Y69 is the residue to notice first on this face of the target: an aromatic ring with a polar hydroxyl, beside V68 and D67 at the end of a helix. Across from it, a second helix offers I23, H24 and I27, then the acidic E28, with L19 in a loop nearby. The site is therefore a greasy patch with negative charge at its edges and some exposed backbone around G29. The target is the ribonuclease VapC from Pseudomonadota, the toxin half of a toxin–antitoxin pair.

Everything said here about binding comes from computed structures, outcomes included; nothing has been measured.

Target sequence: MIVVDCSYTMAMVMPDEQLPASIHQAIEGRLVAPALWPFEVANVLRNVVRRGRLQSDEIAEVCARLDVYGIEVLGHLDVAIQQRFAAAVAHDLTAYDAAYVDLAVQRRCPLATVDSRMAAAAQRAGVTVLN

The binder is an 87-residue helical miniprotein. Its helix 1 brings A8 and W11 to A64, R65 and Y69. Its helix 3 does most of the work, with F60, L63, R64, L67, R68 and F71 lying along the patch. Each mutant below is built on the best design so far, called the template.

Starting binder sequence: SRAAYEAARDWILDQIKKYVRSQGGGSDEVDDALKKGLDKLLEEAIEEADDSLSMERKRFNALRKLLRIFFRDPEAFVDLLLEVANQ

A model of the two together, with the target as the first chain:
């Protein structure tokens, strides 16, 4: 099991990005993401179309590439709002980014991310980072 | 859908072609052989898939399986594609 974040997801599928150096390791694992992940990915795709980085008719192809990786969405941890706030503060991350680190901690599995802040937080929490 | 599968297959084929070019290879003839070999391996993987799975699941599972094999050993996978294409 390997948790993937939005930055690693984009590196795996965007036509103008290099595949992550760790791709040969990531593809061997069961790839998972928290329930917020589909919303983050959809928002990034919307923004890349608005900025002209992709055409609207390229989105179906990018989504087809995502389907090859078969990223499974897991439910969020059953955690109170106050605990999510505390996690964000403790990790020095947004509550959204902290949820990726906490899923990897809870599942005792690696986190695949190319975001340096998330990687540093994961390493401090004892999570193996794939980049 | 069938169109999504074909787009993902063509994207995987493009990754394989990029690898071959990075190694100093590549031609229209090599590209055609890579496609033929990939299509044959995909057909075999889909035929061997769990019958309880939908065709869409079978297709995308086959794509992921072959992409995994490619990333594990790109040179050996290219050799396999070219060998299968020659059958």
């Amino acid at each position: 099991m390997i948790v993937v974040d939005c930055s690693y997801t984009m590196a795996m599928v965007m036509p103008d990005e290099q595949l992550p150096a760790s791709i040969h390791q990531a593809i061997e694992g069961r790839l998972v993401a928290p329930a917020l992940w589909p919303f983050e990915v959809a928002n990034v795709l919307r923004n890349v179309v608005r900025r002209g980085r992709l055409q609207s008719d390229e989105i179906a192809e990018v989504c087809a590439r995502l389907d090859v990786y078969g990223i499974e969405v897991l439910g969020h941890l059953d955690v109170a709002i106050q605990q999510r706030f505390a996690a964000a503060v403790a990790h020095d991350l947004t509550a959204y980014d902290a949820a990726y680190v906490d899923l990897a901690v809870q599942r005792r599995c690696p986190l695949a991310t190319v975001d340096s802040r998330m990687a540093a937080a994961a390493q401090r929490a004892g999570v193996t980072v794939l980049n | 859908s069938r169109a999504a599968y074909e787009a993902a297959r063509d994207w995987i084929l493009d990754q394989i072609k990029k690898y071959v070019r990075s190694q100093g290879g590549g031609s229209d003839e090599v590209d055609d052989a890579l496609k033929k070999g990939l299509d044959k391996l995909l057909e075999e993987a889909i035929e061997e898939a769990d019958d309880s799975l939908s065709m869409e699941r079978k297709r995308f599972n086959a794509l992921r399986k072959l992409l995994r094999i490619f990333f594990r050993d790109p040179e050996a996978f290219v050799d396999l594609l070219l060998e299968v294409a020659n059958q």

## R to A at position 68

R68 sits on helix 3 of the binder, facing the target's I27 and E28. Its side chain hydrogen-bonds to the backbone of I27, packs against I27 and E28, and forms a salt bridge with E28. The swap to alanine removes all the polar reach. The mutant comes out ahead in the prediction and becomes the template. A68 keeps only a small contact with I27. Perhaps a compact, uncharged side chain suits the greasy surface of I27 better than a long charged one, but the contact list, which mostly shows losses, does not explain the gain.

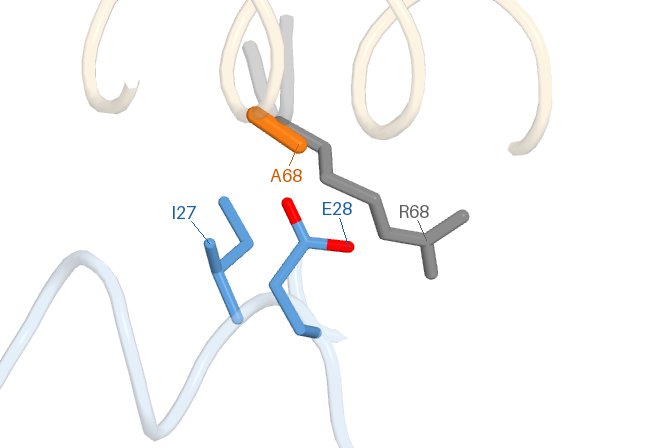
Close-up of R to A at position 68, with the old side chain in gray, the new one in orange and the target's I27 and E28 in blue. These views use one predicted model apiece and draw its polar contacts as dashes; some don't hold up in repeat predictions, and the text doesn't count them.

## L to E at position 53

L53 lies in a binder loop and has no lasting contact with the target. The swap replaces a greasy side chain with an acidic one. Predicted affinity holds steady, and the template stays as it is. E53 makes no lasting contact either, which probably accounts for the indifference: a change of charge matters little where nothing on the target is close.

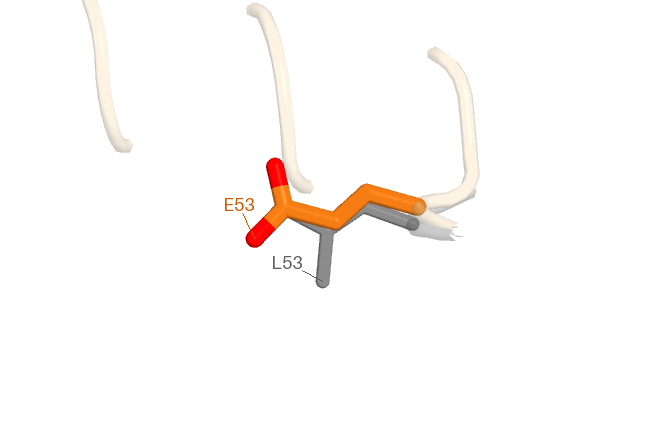
Close-up of L to E at position 53, where no target residue is close enough to be drawn.

## A to V at position 7

A7, on helix 1, only grazes the target's E61 and A64. Valine is a little bulkier and still nonpolar. The mutant is expected to bind about as well as the template, which is kept. V7 now rests firmly against E61 and A64, and W11 and I12 both pick up contact with V68. The added contact brings no predicted benefit, possibly because part of it falls on the charged E61, which gives a greasy side chain little in return.

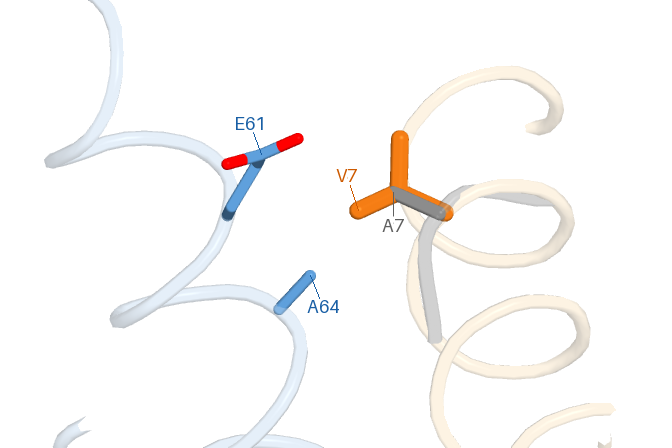
Close-up of A to V at position 7, with the target's E61 and A64.

## E to I at position 6, M to E at position 55

E6 is on helix 1 and M55 on helix 3, and neither has a stable partner on the target. One swap trades charge for grease, the other grease for charge. The prediction separates this mutant from the template by nothing meaningful, so the template is unchanged. I6 and E55 also stay clear of the target, consistent with both positions lying outside the working interface.

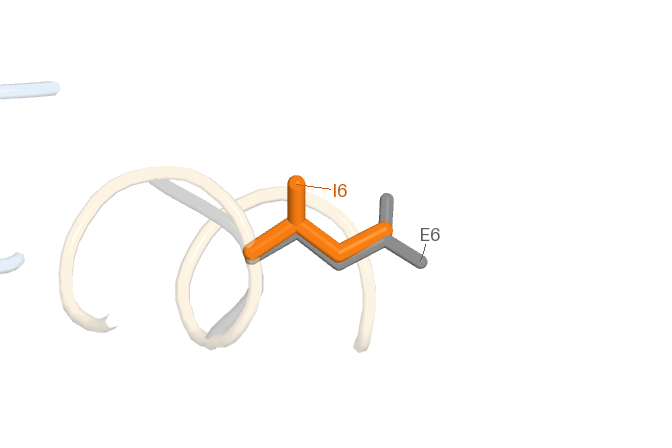
Close-up of E to I at position 6, where no target residue is close enough to be drawn.

## L to I at position 67, R to D at position 72

Both residues are on helix 3. L67 packs against the target's I27 and Y69, while R72 holds a salt bridge with E28. The first swap changes only the shape of a greasy side chain; the second reverses a charge. Together they are expected to reduce affinity sharply, and the template stands. I67 makes only faint contact with I27 and V68, and D72 places a negative charge near the negative E28. Repulsion there is a likely contributor, though the pair cannot be divided into separate effects.

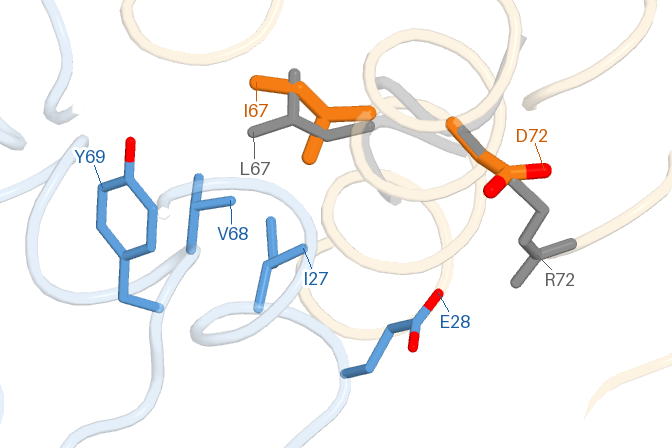
Close-up of L to I at position 67 and R to D at position 72, with the target's I27, E28, V68 and Y69.

## F to V at position 60, L to M at position 63

F60 lies against the target's D67 and V68, and L63, further along helix 3, against V68. The mutant shortens the first and makes the second more flexible. Predicted affinity falls a long way, and the template is retained. V60 still meets D67 but loses V68, while M63 keeps its contact with V68 and A7 gains one with E61. The smaller side chain at 60 probably leaves V68 less well covered, although the swap at 63 may share the blame.

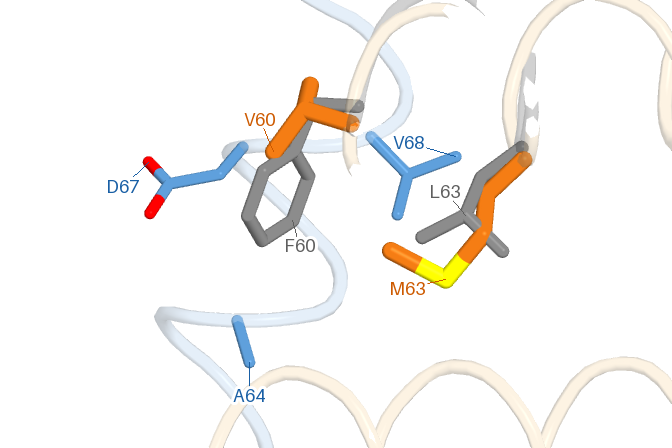
Close-up of F to V at position 60 and L to M at position 63, with the target's A64, D67 and V68.

## L to E at position 63, R to E at position 64

L63 packs on V68. Its neighbor R64 is the busiest residue in the interface: its side chain hydrogen-bonds to the backbone of I27, G29 and Y69 and packs against I27, V68 and Y69. Both become glutamate. The mutant comes out far behind in the prediction, leaving the template in place. The model finds no placement it trusts, so there are no new contacts to read. Negative charge is a poor match for greasy V68 and for a site that already carries D67 and E28, which may explain the loss, but the two swaps are not tested apart.

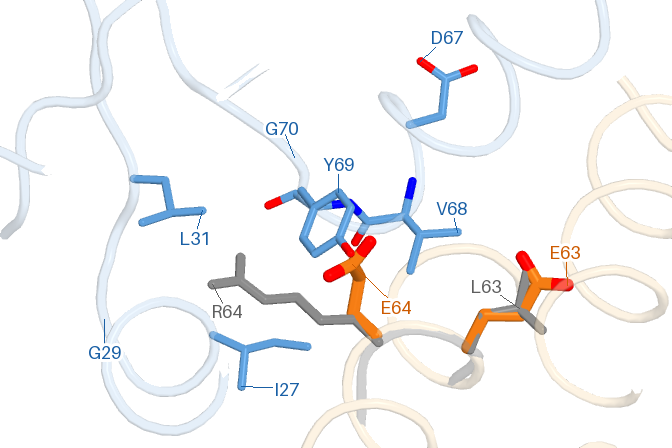
Close-up of L to E at position 63 and R to E at position 64, laid onto the earlier design's pose, with the target's I27, G29, L31, D67, V68, Y69 and G70.

## F to I at position 60, L to M at position 63

Here F60, which covers D67 and V68, becomes isoleucine, again alongside methionine in place of L63 on V68. Isoleucine is larger than valine but has no ring. Predicted affinity drops heavily once more, and the template does not change. I60 touches D67 and not V68; M63 stays on V68. The extra bulk does not restore what phenylalanine reaches, which hints that the flat ring itself matters, with the same caution about position 63.

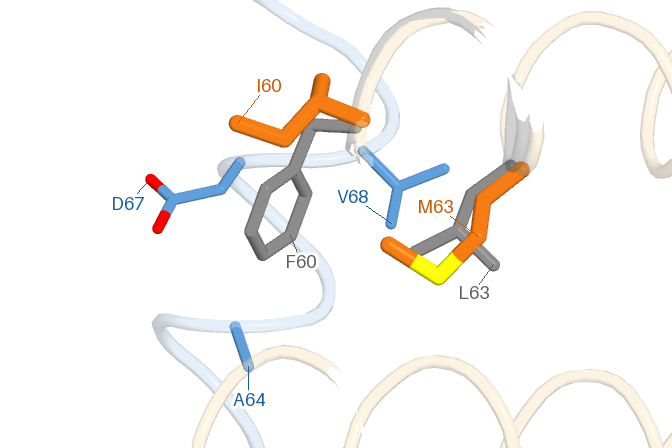
Close-up of F to I at position 60 and L to M at position 63, with the target's A64, D67 and V68.

## I to F at position 12, F to K at position 60, F to L at position 71

I12, on helix 1, brushes V68. F60 covers D67 and V68, and F71, toward the far end of helix 3, fills the space among L19, I23, H24 and I27. The mutant changes all three. It is expected to bind much more weakly than the template, which remains. F12 finds no lasting contact, K60 gains a salt bridge with D67 but gives up V68, L71 keeps only I23 and I27, and L67 lets go of I27. Lost greasy contact seems to outweigh the new charge pair, though no single swap can be held responsible.

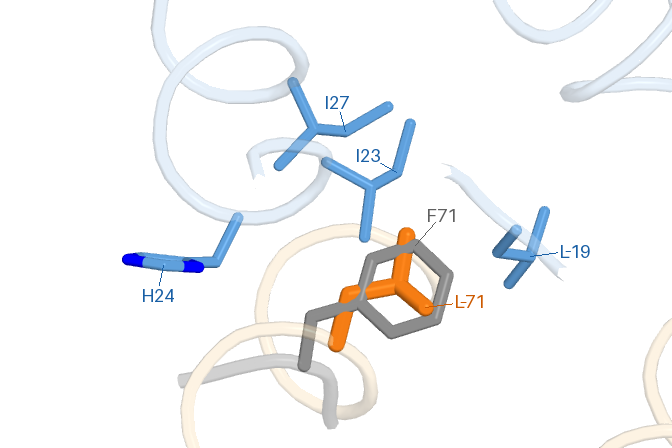
Close-up of F to L at position 71, with the target's L19, I23, H24 and I27.

## Y to F at position 5, Y to W at position 19, L to E at position 53

None of these three binder residues has a stable contact with the target: Y5 and Y19 are on helix 1, L53 in its loop. The swaps remove a hydroxyl, enlarge a ring and add a charge. The result is level with the template, which carries on. The new side chains stay away from the target too, and the one difference is that I12 now settles on V68. Distance from the site is the simplest reading.

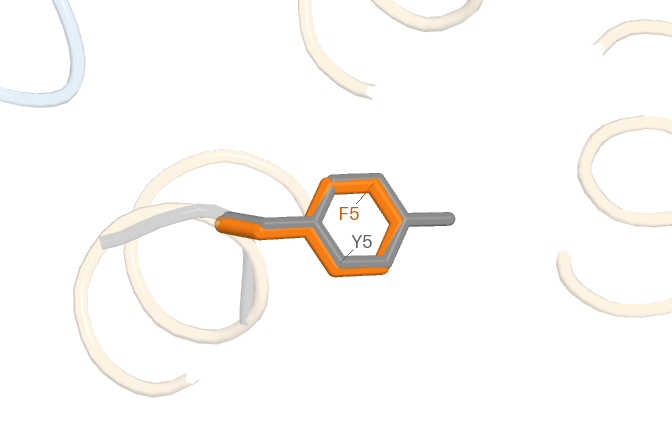
Close-up of Y to F at position 5, where no target residue is close enough to be drawn.

## A to H at position 8, R to L at position 64, A to I at position 68

A8 packs on the target's A64 from helix 1. R64 makes its backbone hydrogen bonds to I27, G29 and Y69, and A68 rests on I27. The mutant puts larger side chains at 8 and 68 and removes the charge at 64. Predicted affinity collapses, and the template is kept. No dependable pose emerges, so the new contacts are unknown. Leucine cannot make the hydrogen bonds of R64, a plausible part of the loss, but extra bulk at the two alanines could matter as much.

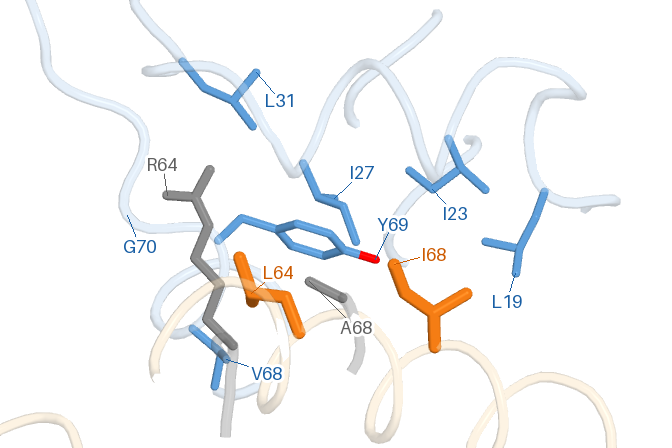
Close-up of R to L at position 64 and A to I at position 68, with the target's L19, I23, I27, L31, V68, Y69 and G70.

## L to M at position 67

L67 packs on I27 and Y69, and this time it changes alone, to the longer, more flexible methionine. The mutant ties with the template, which stays. M67 keeps Y69 but not I27, and F71 also lets go of I27. Meanwhile W11 and I12 gain V68, and E56 comes near the like-charged D67. Gains and losses appear to balance, as might be expected when one greasy side chain replaces another of similar size.

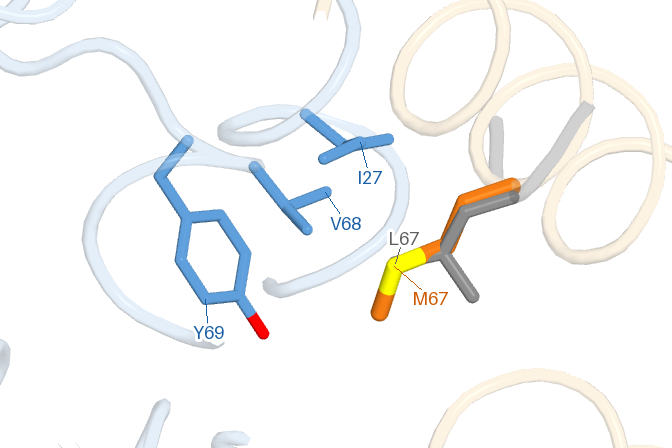
Close-up of L to M at position 67, with the target's I27, V68 and Y69.

## L to E at position 67

The same leucine, on I27 and Y69, now becomes glutamate, again with nothing else altered. The mutant falls far behind in the prediction, and the template holds. The model offers no pose worth trusting. Because this swap stands alone, the loss belongs to it: a negative charge is probably costly against the greasy surface of I27.

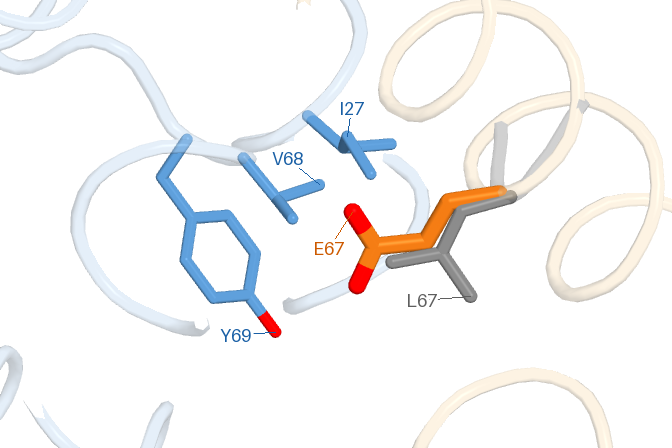
Close-up of L to E at position 67, laid onto the earlier design's pose, with the target's I27, V68 and Y69.

## Q to L at position 15, E to D at position 56

Q15, on helix 1, grazes the target's L19; E56, on helix 3, has no lasting contact. One swap makes a polar side chain greasy, the other shortens an acid. The pair is expected to enhance affinity, and it becomes the new template. Yet L15 still only grazes L19 and D56 touches nothing, while W11 gains V68 and L67 loses I27. A greasy residue facing L19 makes chemical sense, but the contacts do not account for the gain or say which swap brings it.

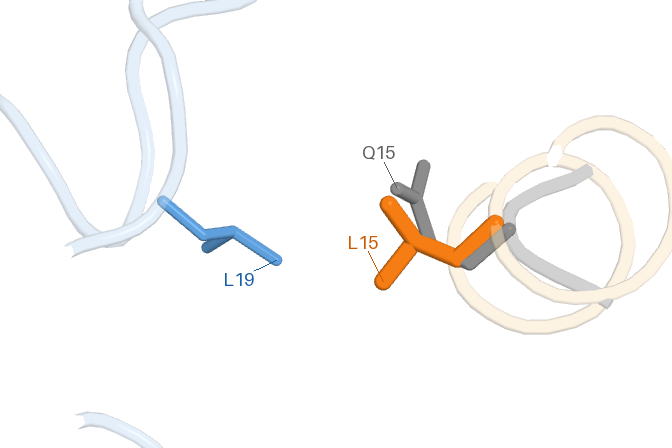
Close-up of Q to L at position 15, with the target's L19.

## Y to W at position 19, L to E at position 53, L to I at position 82

Y19 on helix 1, L53 in the loop and L82 on helix 4 all lack a steady contact with the target. Their replacements are a larger ring, an acid and a reshaped greasy side chain. Predicted affinity barely moves, and the template is not replaced. None of the new residues reaches the target, though L67 regains I27. That recovered contact evidently does not shift the prediction by itself.

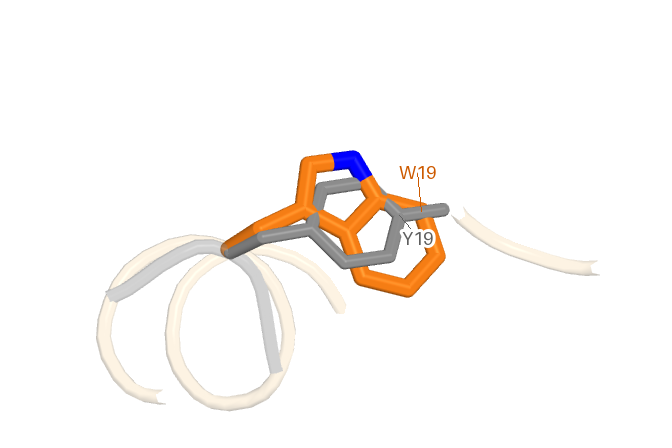
Close-up of Y to W at position 19, where no target residue is close enough to be drawn.

## L to E at position 53, L to M at position 67, I to R at position 69

In the current template L67 packs on Y69 alone, and neither L53 nor I69, on helix 3, has a lasting contact. The mutant adds charge at 53 and 69 and methionine at 67. It comes out ahead in the prediction and is carried forward. M67 reaches both I27 and Y69, I12 settles on V68 and L15 on L19, while F71 loses I27. Swaps to E53 and M67 were each neutral alone on an earlier template, so R69 or the combination may matter, but R69 touches nothing on the target and the contacts leave its role open.

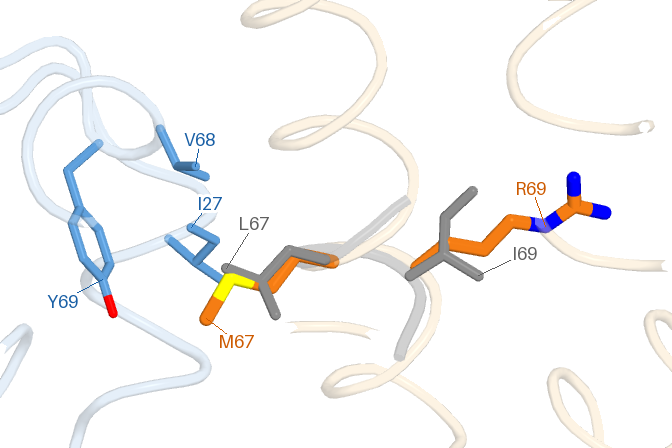
Close-up of L to M at position 67 and I to R at position 69, with the target's I27, V68 and Y69.

## The best design

This mutant is the best of the run, predicted to bind far better than the starting design, with a confidently modelled interface. It carries L15, E53, D56, M67, A68 and R69.

Final binder sequence: SRAAYEAARDWILDLIKKYVRSQGGGSDEVDDALKKGLDKLLEEAIEEADDSESMDRKRFNALRKLMARFFRDPEAFVDLLLEVANQ

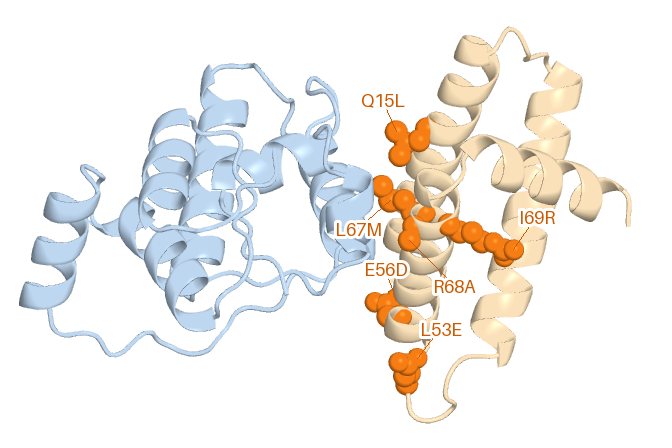
The whole final complex, with the target in pale blue, the binder in pale orange and the side chains that differ from the start as orange spheres.

## What this target wants from a binder

The predictions favor a greasy helix 3 laid across I27, V68 and Y69, with positive charge at chosen points. Position 67 wants a flexible nonpolar side chain: leucine and methionine both serve, and glutamate, tested alone, does not. Position 68 favors alanine over arginine, also tested alone. Phenylalanine looks best at 60, over D67 and V68, and at 71, among L19, I23 and H24; every replacement tried there fared much worse, but always alongside other swaps. The same caution applies to leucine at 63, to R64 with its hydrogen bonds to the target's backbone, and to R72 facing E28.

On helix 1, A8, W11 and I12 complete the contact with A64, R65, V68 and Y69, and a leucine at 15 can meet L19. What to avoid is negative charge against the greasy patch or near E28. Positions away from the target, such as 5, 6, 19, 53, 55 and 82, tolerate change in the predictions and are poor places to look for new contacts.